Our starting design was an 88-residue, three-helix minibinder against a spore coat protein U domain-containing protein from Ramlibacter sp.

Target sequence: MTRLKFTRIASVAAAAALACSFASADTGSMAVSANVVGTCKLVSVPPLPFGTLDQVIAPAVDPTAVNVTYRCTKNTAPATFTVGASNTGTFIGLLANITTPGDTIAYTITWTAPTTGGSGLGTGITAVNVPLSGHMLGASYQNVTAGSYAQAVAVVITP

Starting design: DNPMSRDNYTALRELISELLRRAIKQGNEPAVRILIRLLRRLRRLRSSSSRATIQRAIQRLIQEYDRASARAGGRRRRRAAARRAAQQ

This is the structural model for those sequences.
């Protein structure tokens, strides 16, 4: 009675060939660095129109608040936000008659100093709103000459 | 008569008074001091002057307010920078 033994050793020969010496690689460490400076940019500075003024009724005029908007570097809050060089949250303005120079119209702008840190300066980032509220009394304009009244008022933001 | 001594002067005083009440409510002491000083100076104008002289005086007072408001911001920035430096 003959027993057949089939023992086949599947030799994976192979790669016993080379302990490829991975020893003695000479390695160095490269210091890589960058710097990002915190910054703020105004995105929108819309006009603040008081509109056509009615001298007969002479009501106080409170236009819809306009949003000045900004972006800052992520977690950078504005250090200052000024309107007409004022850093107090109040600006007293004088509109000048640009048609017939002489008369002026007094008004105010108020805002709350922004404290919200930025989320980045990319164009897809939602800008932070700073509402500016205008206010003008009827007595400011009731007796002025006809014409267009204007004032250029600078808005400045600093990181 | 002098409309600036009656209507526009009264309007400007009322505007500044509204700003002062707002600044008090906010605890904004630099603005309160500046606005009180402006109101006191504005009261002195109505006693003597032509319309043109009153208008020029008001413009000067607003310019002084603007300079004072800028200086208050500068002191605040310097104090904040000093606090940050002191934490080093």
């Amino acid at each position: 009675m003959t027993r057949l033994k089939f023992t086949r050793i599947a030799s994976v020969a192979a790669a016993a060939a080379l302990a490829c010496s991975f020893a003695s690689a000479d390695t160095g460490s490269m210091a890589v660095s960058a710097n990002v400076v915190g910054t703020c940019k105004l995105v929108s500075v819309p006009p603040l129109p008081f509109g056509t003024l009615d001298q007969v009724i002479a009501p106080a005029v409170d236009p819809t608040a306009v949003n000045v908007t900004y972006r800052c570097t992520k977690n950078t809050a504005p250090a200052t936000f000024t309107v007409g060089a004022s850093n107090t949250g109040t600006f007293i303005g004088l509109l000048a008659n640009i048609t017939t120079p002489g008369d002026t119209i007094a008004y105010t702008i108020t805002w709350t100093a922004p404290t919200t840190g930025g989320s980045g300066l990319g164009t897809g980032i939602t800008a932070v709103n700073v509402p500016l509220s205008g206010h003008m009394l009827g007595a400011s304009y009731q007796n002025v000459t006809a014409g267009s009244y204007a004032q250029a008022v600078a808005v400045v933001i600093t990181p | 008569d002098n409309p600036m001594s009656r209507d526009n002067y009264t309007a400007l005083r009322e505007l500044i008074s509204e700003l002062l009440r707002r600044a008090i409510k906010q605890g904004n002491e630099p603005a309160v001091r500046i606005l009180i000083r402006l109101l006191r100076r504005l009261r002195r104008l109505r006693s003597s002057s032509s319309r043109a002289t009153i208008q020029r005086a008001i413009q000067r007072l607003i310019q002084e307010y603007d300079r004072a408001s800028a200086r208050a911001g500068g002191r605040r920035r310097r104090r904040a920078a000093a606090r940050r430096a002191a934490q080093q």

Every structure and binding effect here was computed, not measured. The binder's helix 1 lay across the target's strands, with its Leu15 and Leu19 against them. Helix 2 touched target Thr88, while helix 3 ran from target Asp103 past Ile92 to the Ser86 loop.

## Variant 1

I62V+S69V altered helix 3, where Ile62 had rested on target Ile92 and Leu94, and Ser69 on target Ser86. Predicted affinity decreased sharply. No reliable complex emerged; shortening position 62 may have loosened a hydrophobic contact.

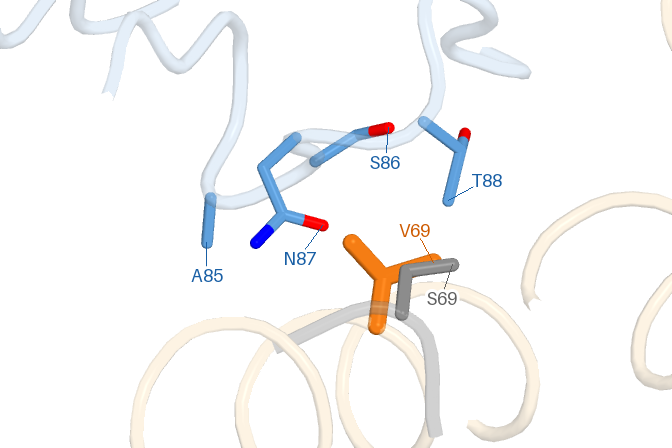
S69V beside target Ser86 and Asn87, with the old side chain gray, the new one orange and target residues blue. These views use one predicted model apiece and draw its polar contacts as dashes; some don't hold up in repeat predictions, and the text doesn't count them.

## Variant 2

L15A+Q55I replaced a leucine lying across target Ala106, Tyr107, Thr108, His135 and Leu137, and a glutamine hydrogen-bonded to the target's Gly102 backbone. The variant was predicted to bind far more weakly. Its placement was uncertain, but alanine probably left that broad patch uncovered.

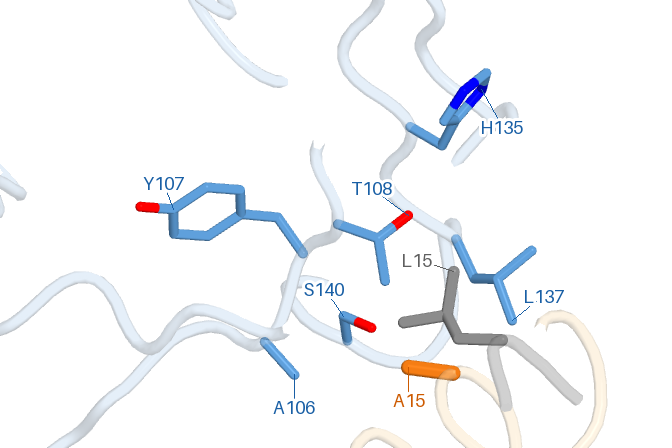
L15A facing target Ala106, Tyr107 and Leu137.

## Variant 3

Next came N8E+L19R. Binder Asn8 had grazed target Ala139 and Ser140, while Leu19 had covered target Thr90, Ile92 and Thr108. The pair was predicted to impair binding severely. There was no dependable pose, though burying arginine's charge could have been costly.

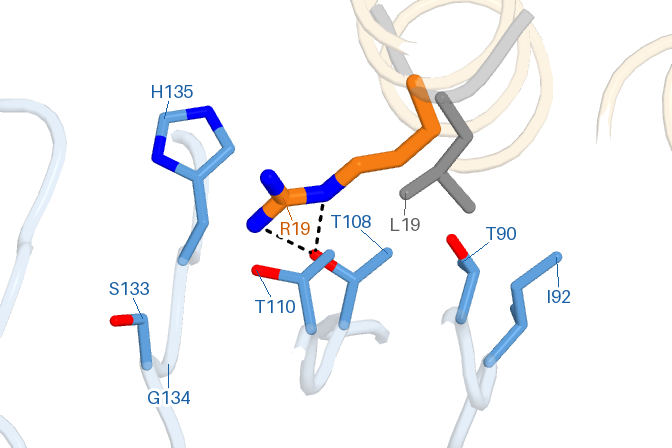
L19R near target Thr90, Ile92 and Thr108.

## Variant 4

E18Q+N28Q+L35H+Q55N changed four binder residues. Glu18 had hydrogen-bonded to target His135, Asn28 and Gln55 to the target backbone at Thr88 and Gly102, and Leu35 had brushed target Ile92. Predicted affinity decreased. Without a trustworthy structure, the cause remained open.

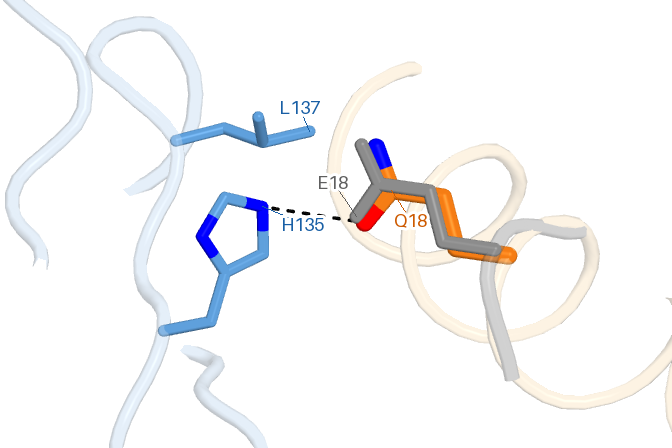
E18Q beside target His135 and Leu137.

## Variant 5

Q55N+D66Q+S69V lay along helix 3. On the target, Gly102 had bonded to the old glutamine, Gly84, Ala85 and Phe91 had skimmed the aspartate, and Ser86 had met the serine. Predicted affinity was essentially unchanged, so the starting design remained the current lead.

Binder Gln66 met target Phe91 and hydrogen-bonded to the Ile92 backbone, and Val69 stayed on target Ser86. Losses perhaps offset the gain: binder Asn55 made only faint contact, Ile62 left target Ile92, and Tyr65 lost bonds to the target's Thr88 and Thr90 side chains.

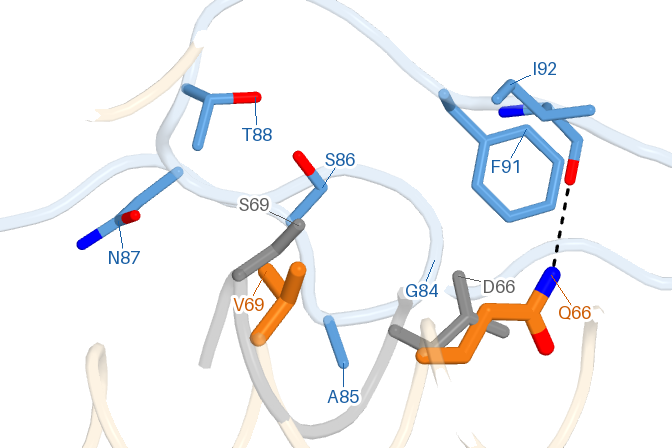
D66Q+S69V near target Ser86, Phe91 and Ile92.

## Variant 6

Y65S+R77T removed a tyrosine that had leaned on target Ile92 and hydrogen-bonded to Thr88 and Thr90, plus an arginine touching target Thr80. This variant was predicted to bind worse. It could not be placed reliably; serine was presumably too short to do the tyrosine's work.

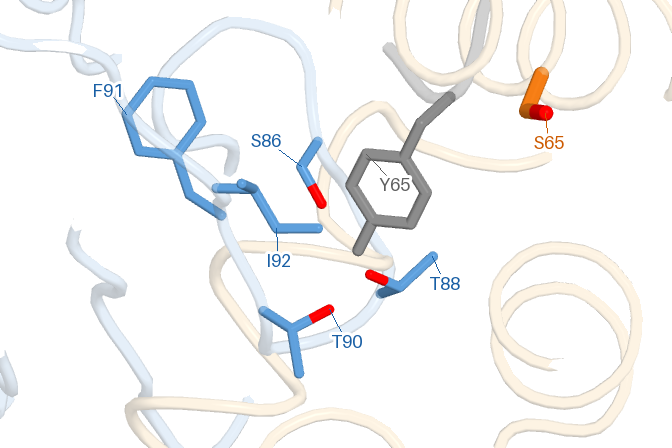
Y65S, laid onto the earlier design's pose, near target Thr88, Thr90 and Ile92.

## Variant 7

Q55N+D66Q again replaced the glutamine bonded to target Gly102 and the aspartate skimming target Phe91. It was predicted to bind more tightly and became the current lead.

Binder Asn55 had no lasting contact, whereas Gln66 lay against target Phe91 and hydrogen-bonded to the Ile92 backbone, suggesting that a longer, neutral amide suited this strand. Variant 5 differed only by S69V, so valine had apparently cancelled the benefit there.

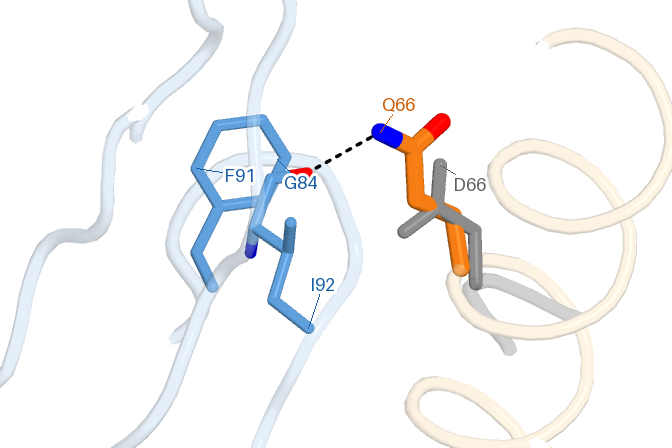
D66Q beside target Gly84, Phe91 and Ile92.

## Variant 8

In M4L+Q66L+S69H, the outgoing methionine had touched target Asp103, the glutamine Phe91 and Ile92, and the serine Ser86. A steep decrease in predicted affinity followed. No convincing pose was found, but leucine's side chain cannot hydrogen-bond to a backbone, which may have contributed.

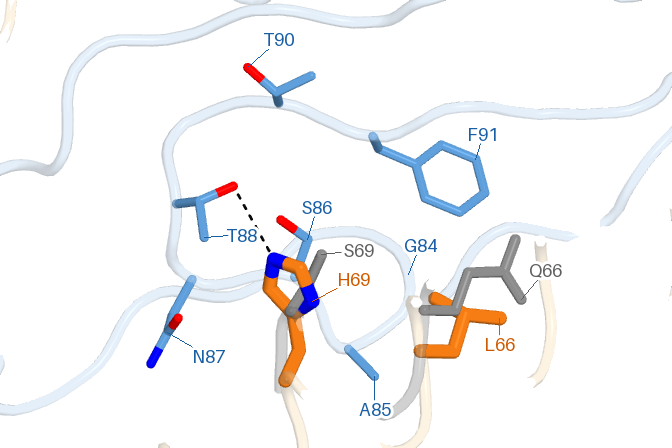
Q66L+S69H near target Ser86 and Phe91.

## Variant 9

M4A+A31Y+S69V put one substitution in each helix. Binder Met4 had contacted target Asp103, Ala31 had scarcely reached target Thr88, and Ser69 had sat on target Ser86. The combination was predicted to improve binding greatly, and all three were carried forward.

Binder Tyr31 rested on target Thr88 and hydrogen-bonded to Thr90, Ala4 met target Asn143, and Val69 kept target Ser86. Binder Asn8 gained a bond to the target's Ala106 backbone, while binder Asn28 and Tyr65 lost their backbone bonds. Tyrosine's reach plausibly helped, though its effect was not isolated.

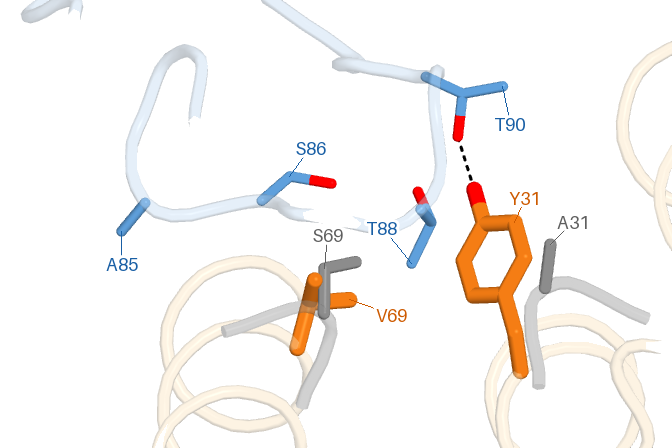
A31Y+S69V beside target Ser86, Thr88 and Thr90.

## Variant 10

With N8Q+L12Y+L15Y+Y31S, the binder exchanged an asparagine bonded to target Thr104 and Ala106, two leucines on and around target Ala106, and the tyrosine at target Thr88 and Thr90. It was predicted to bind much worse. Its position was unresolved, leaving crowding on helix 1 and the loss of its Tyr31 as possible causes.

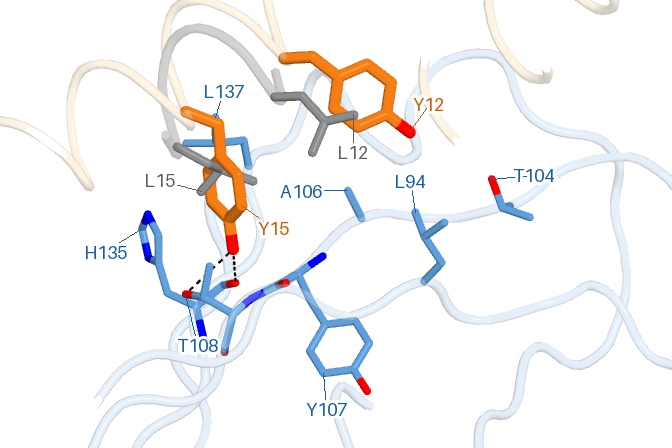
L12Y+L15Y facing target Ala106, Tyr107 and Thr108.

## Variant 11

A11Y+L15M changed neighbors on helix 1: Ala11 had nestled against target Leu137, Ala139 and Ser140, and Leu15 against target Ala106 through Thr108 and Leu137. Predicted affinity decreased greatly. No clear arrangement emerged, but a tyrosine may not have fitted in alanine's space.

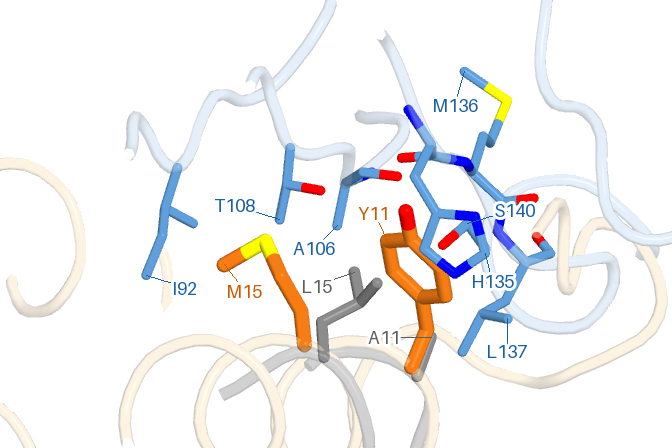
A11Y+L15M, laid onto the earlier design's pose, near target Ala106, Leu137 and Ser140.

## Variant 12

Before R22D+R43A+G73A, binder Arg22 had hydrogen-bonded to the target backbone at Gly89 and Trp111 and lain on Thr90 and Thr110. Binder Arg43 had no persistent contact, and Gly73 had brushed target Asn87. The variant was predicted to bind more weakly.

Binder Ala73 settled on target Asn87 and Gln59 bonded to target Gly102, but neither Asp22 nor Ala43 held a contact. Aspartate probably lacked the reach and hydrogen-bond donors to replace arginine.

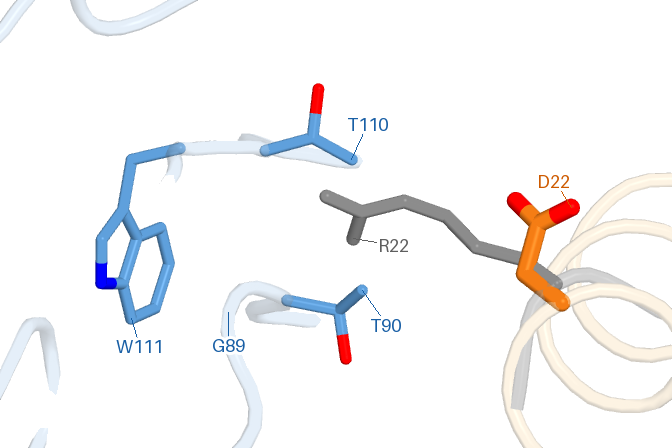
R22D near target Gly89, Thr110 and Trp111.

## Variant 13

L12F+R22D replaced that same backbone-bonding arginine along with the leucine on target Ala106. This was predicted to impair binding heavily. The pose was unreliable, but the larger drop than in variant 12 hinted that a ring fitted poorly at binder position 12.

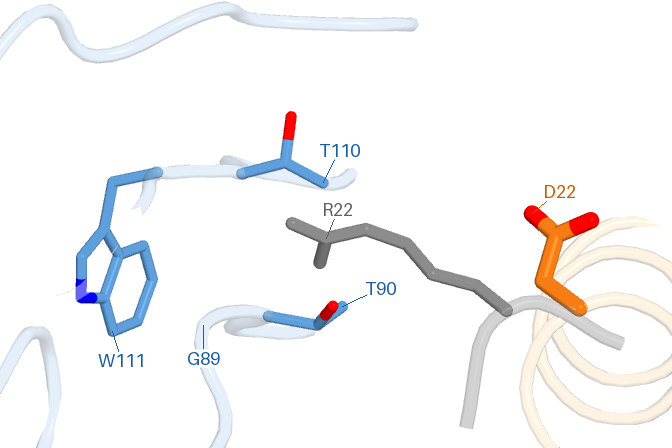
R22D beside target Gly89, Thr90, Thr110 and Trp111.

## Variant 14

N8K+L19V+R51Y+G73A spanned helices 1 and 3. Binder Asn8 had bonded to target Thr104 and Ala106, Leu19 had covered target Thr90 and Ile92, Arg51 no longer had a stable partner, and Gly73 had grazed target Asn87. Predicted affinity increased, making this the current lead.

Binder Lys8 formed a salt bridge with target Asp103 and bonded to the Thr104 backbone. Binder Tyr51 pressed against that aspartate, hydrogen-bonding to it and to the target's Asn143 backbone, and binder Asn55 bonded to the aspartate too. Val19 kept the leucine's partners, and Ala73 met target Asn87. The network around Asp103 likely helped, although no substitution was tested alone.

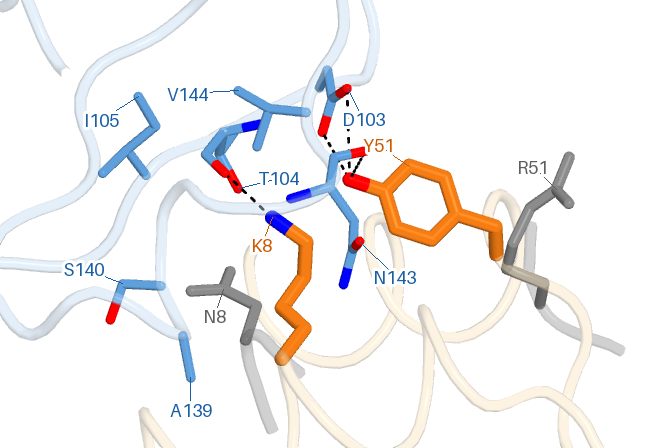
N8K+R51Y around target Asp103, Thr104 and Asn143.

## Variant 15

A11E+L15I+R84Y replaced the alanine on target Ala139 and Ser140, the leucine spanning target Ala106 through Thr108 and Leu137, and an arginine bonded to the target's Pro159 backbone. The result was predicted to bind far worse.

Binder Ile15 retained only target Leu137, Glu11 lay on target Leu137 and Ala139, and Tyr84 found no regular partner. Binder Lys8 lost its salt bridge, and Asp7 its bond to target Asn143. A bulkier position 11 and a differently branched position 15 may have shifted helix 1.

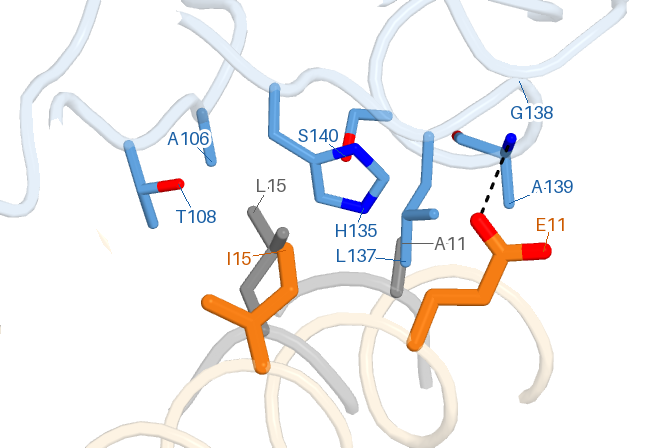
A11E+L15I near target Ala106, Leu137 and Ala139.

## What the predictions favored

The best design was variant 14, carrying M4A+N8K+L19V+A31Y+R51Y+Q55N+D66Q+S69V+G73A. It was predicted to bind far better than the start, with a confidently modelled interface.

Final design: DNPASRDKYTALRELISEVLRRAIKQGNEPYVRILIRLLRRLRRLRSSSSYATINRAIQRLIQEYQRAVARAAGRRRRRAAARRAAQQ

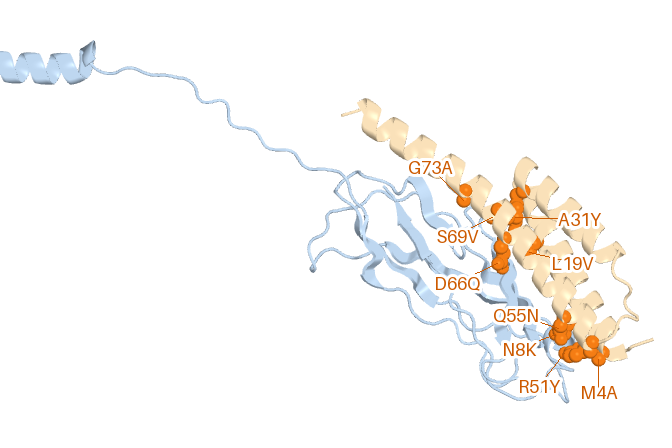
The final complex, with the target pale blue, the binder pale orange and side chains that differ from the start as orange spheres.

Because substitutions always came in groups, these preferences are inferences. The predictions favored a closely fitting nonpolar center on the binder: small Ala11 against target Ala139 and Ser140, Leu15 across the target's Ala106 strand and Leu137, leucine or valine at position 19 and Tyr65 on target Ile92, and Ile62 on target Leu94.

Around that center, they favored side chains able to reach polar partners: binder Lys8 and Tyr51 at target Asp103, Tyr31 at target Thr90, Gln66 at the target's Ile92 backbone, and Arg22 beside target Thr110. They disfavored combinations that replaced binder Leu15, enlarged positions 11 or 12, shrank 62 or 65, or put arginine at 19, aspartate at 22 or leucine at 66.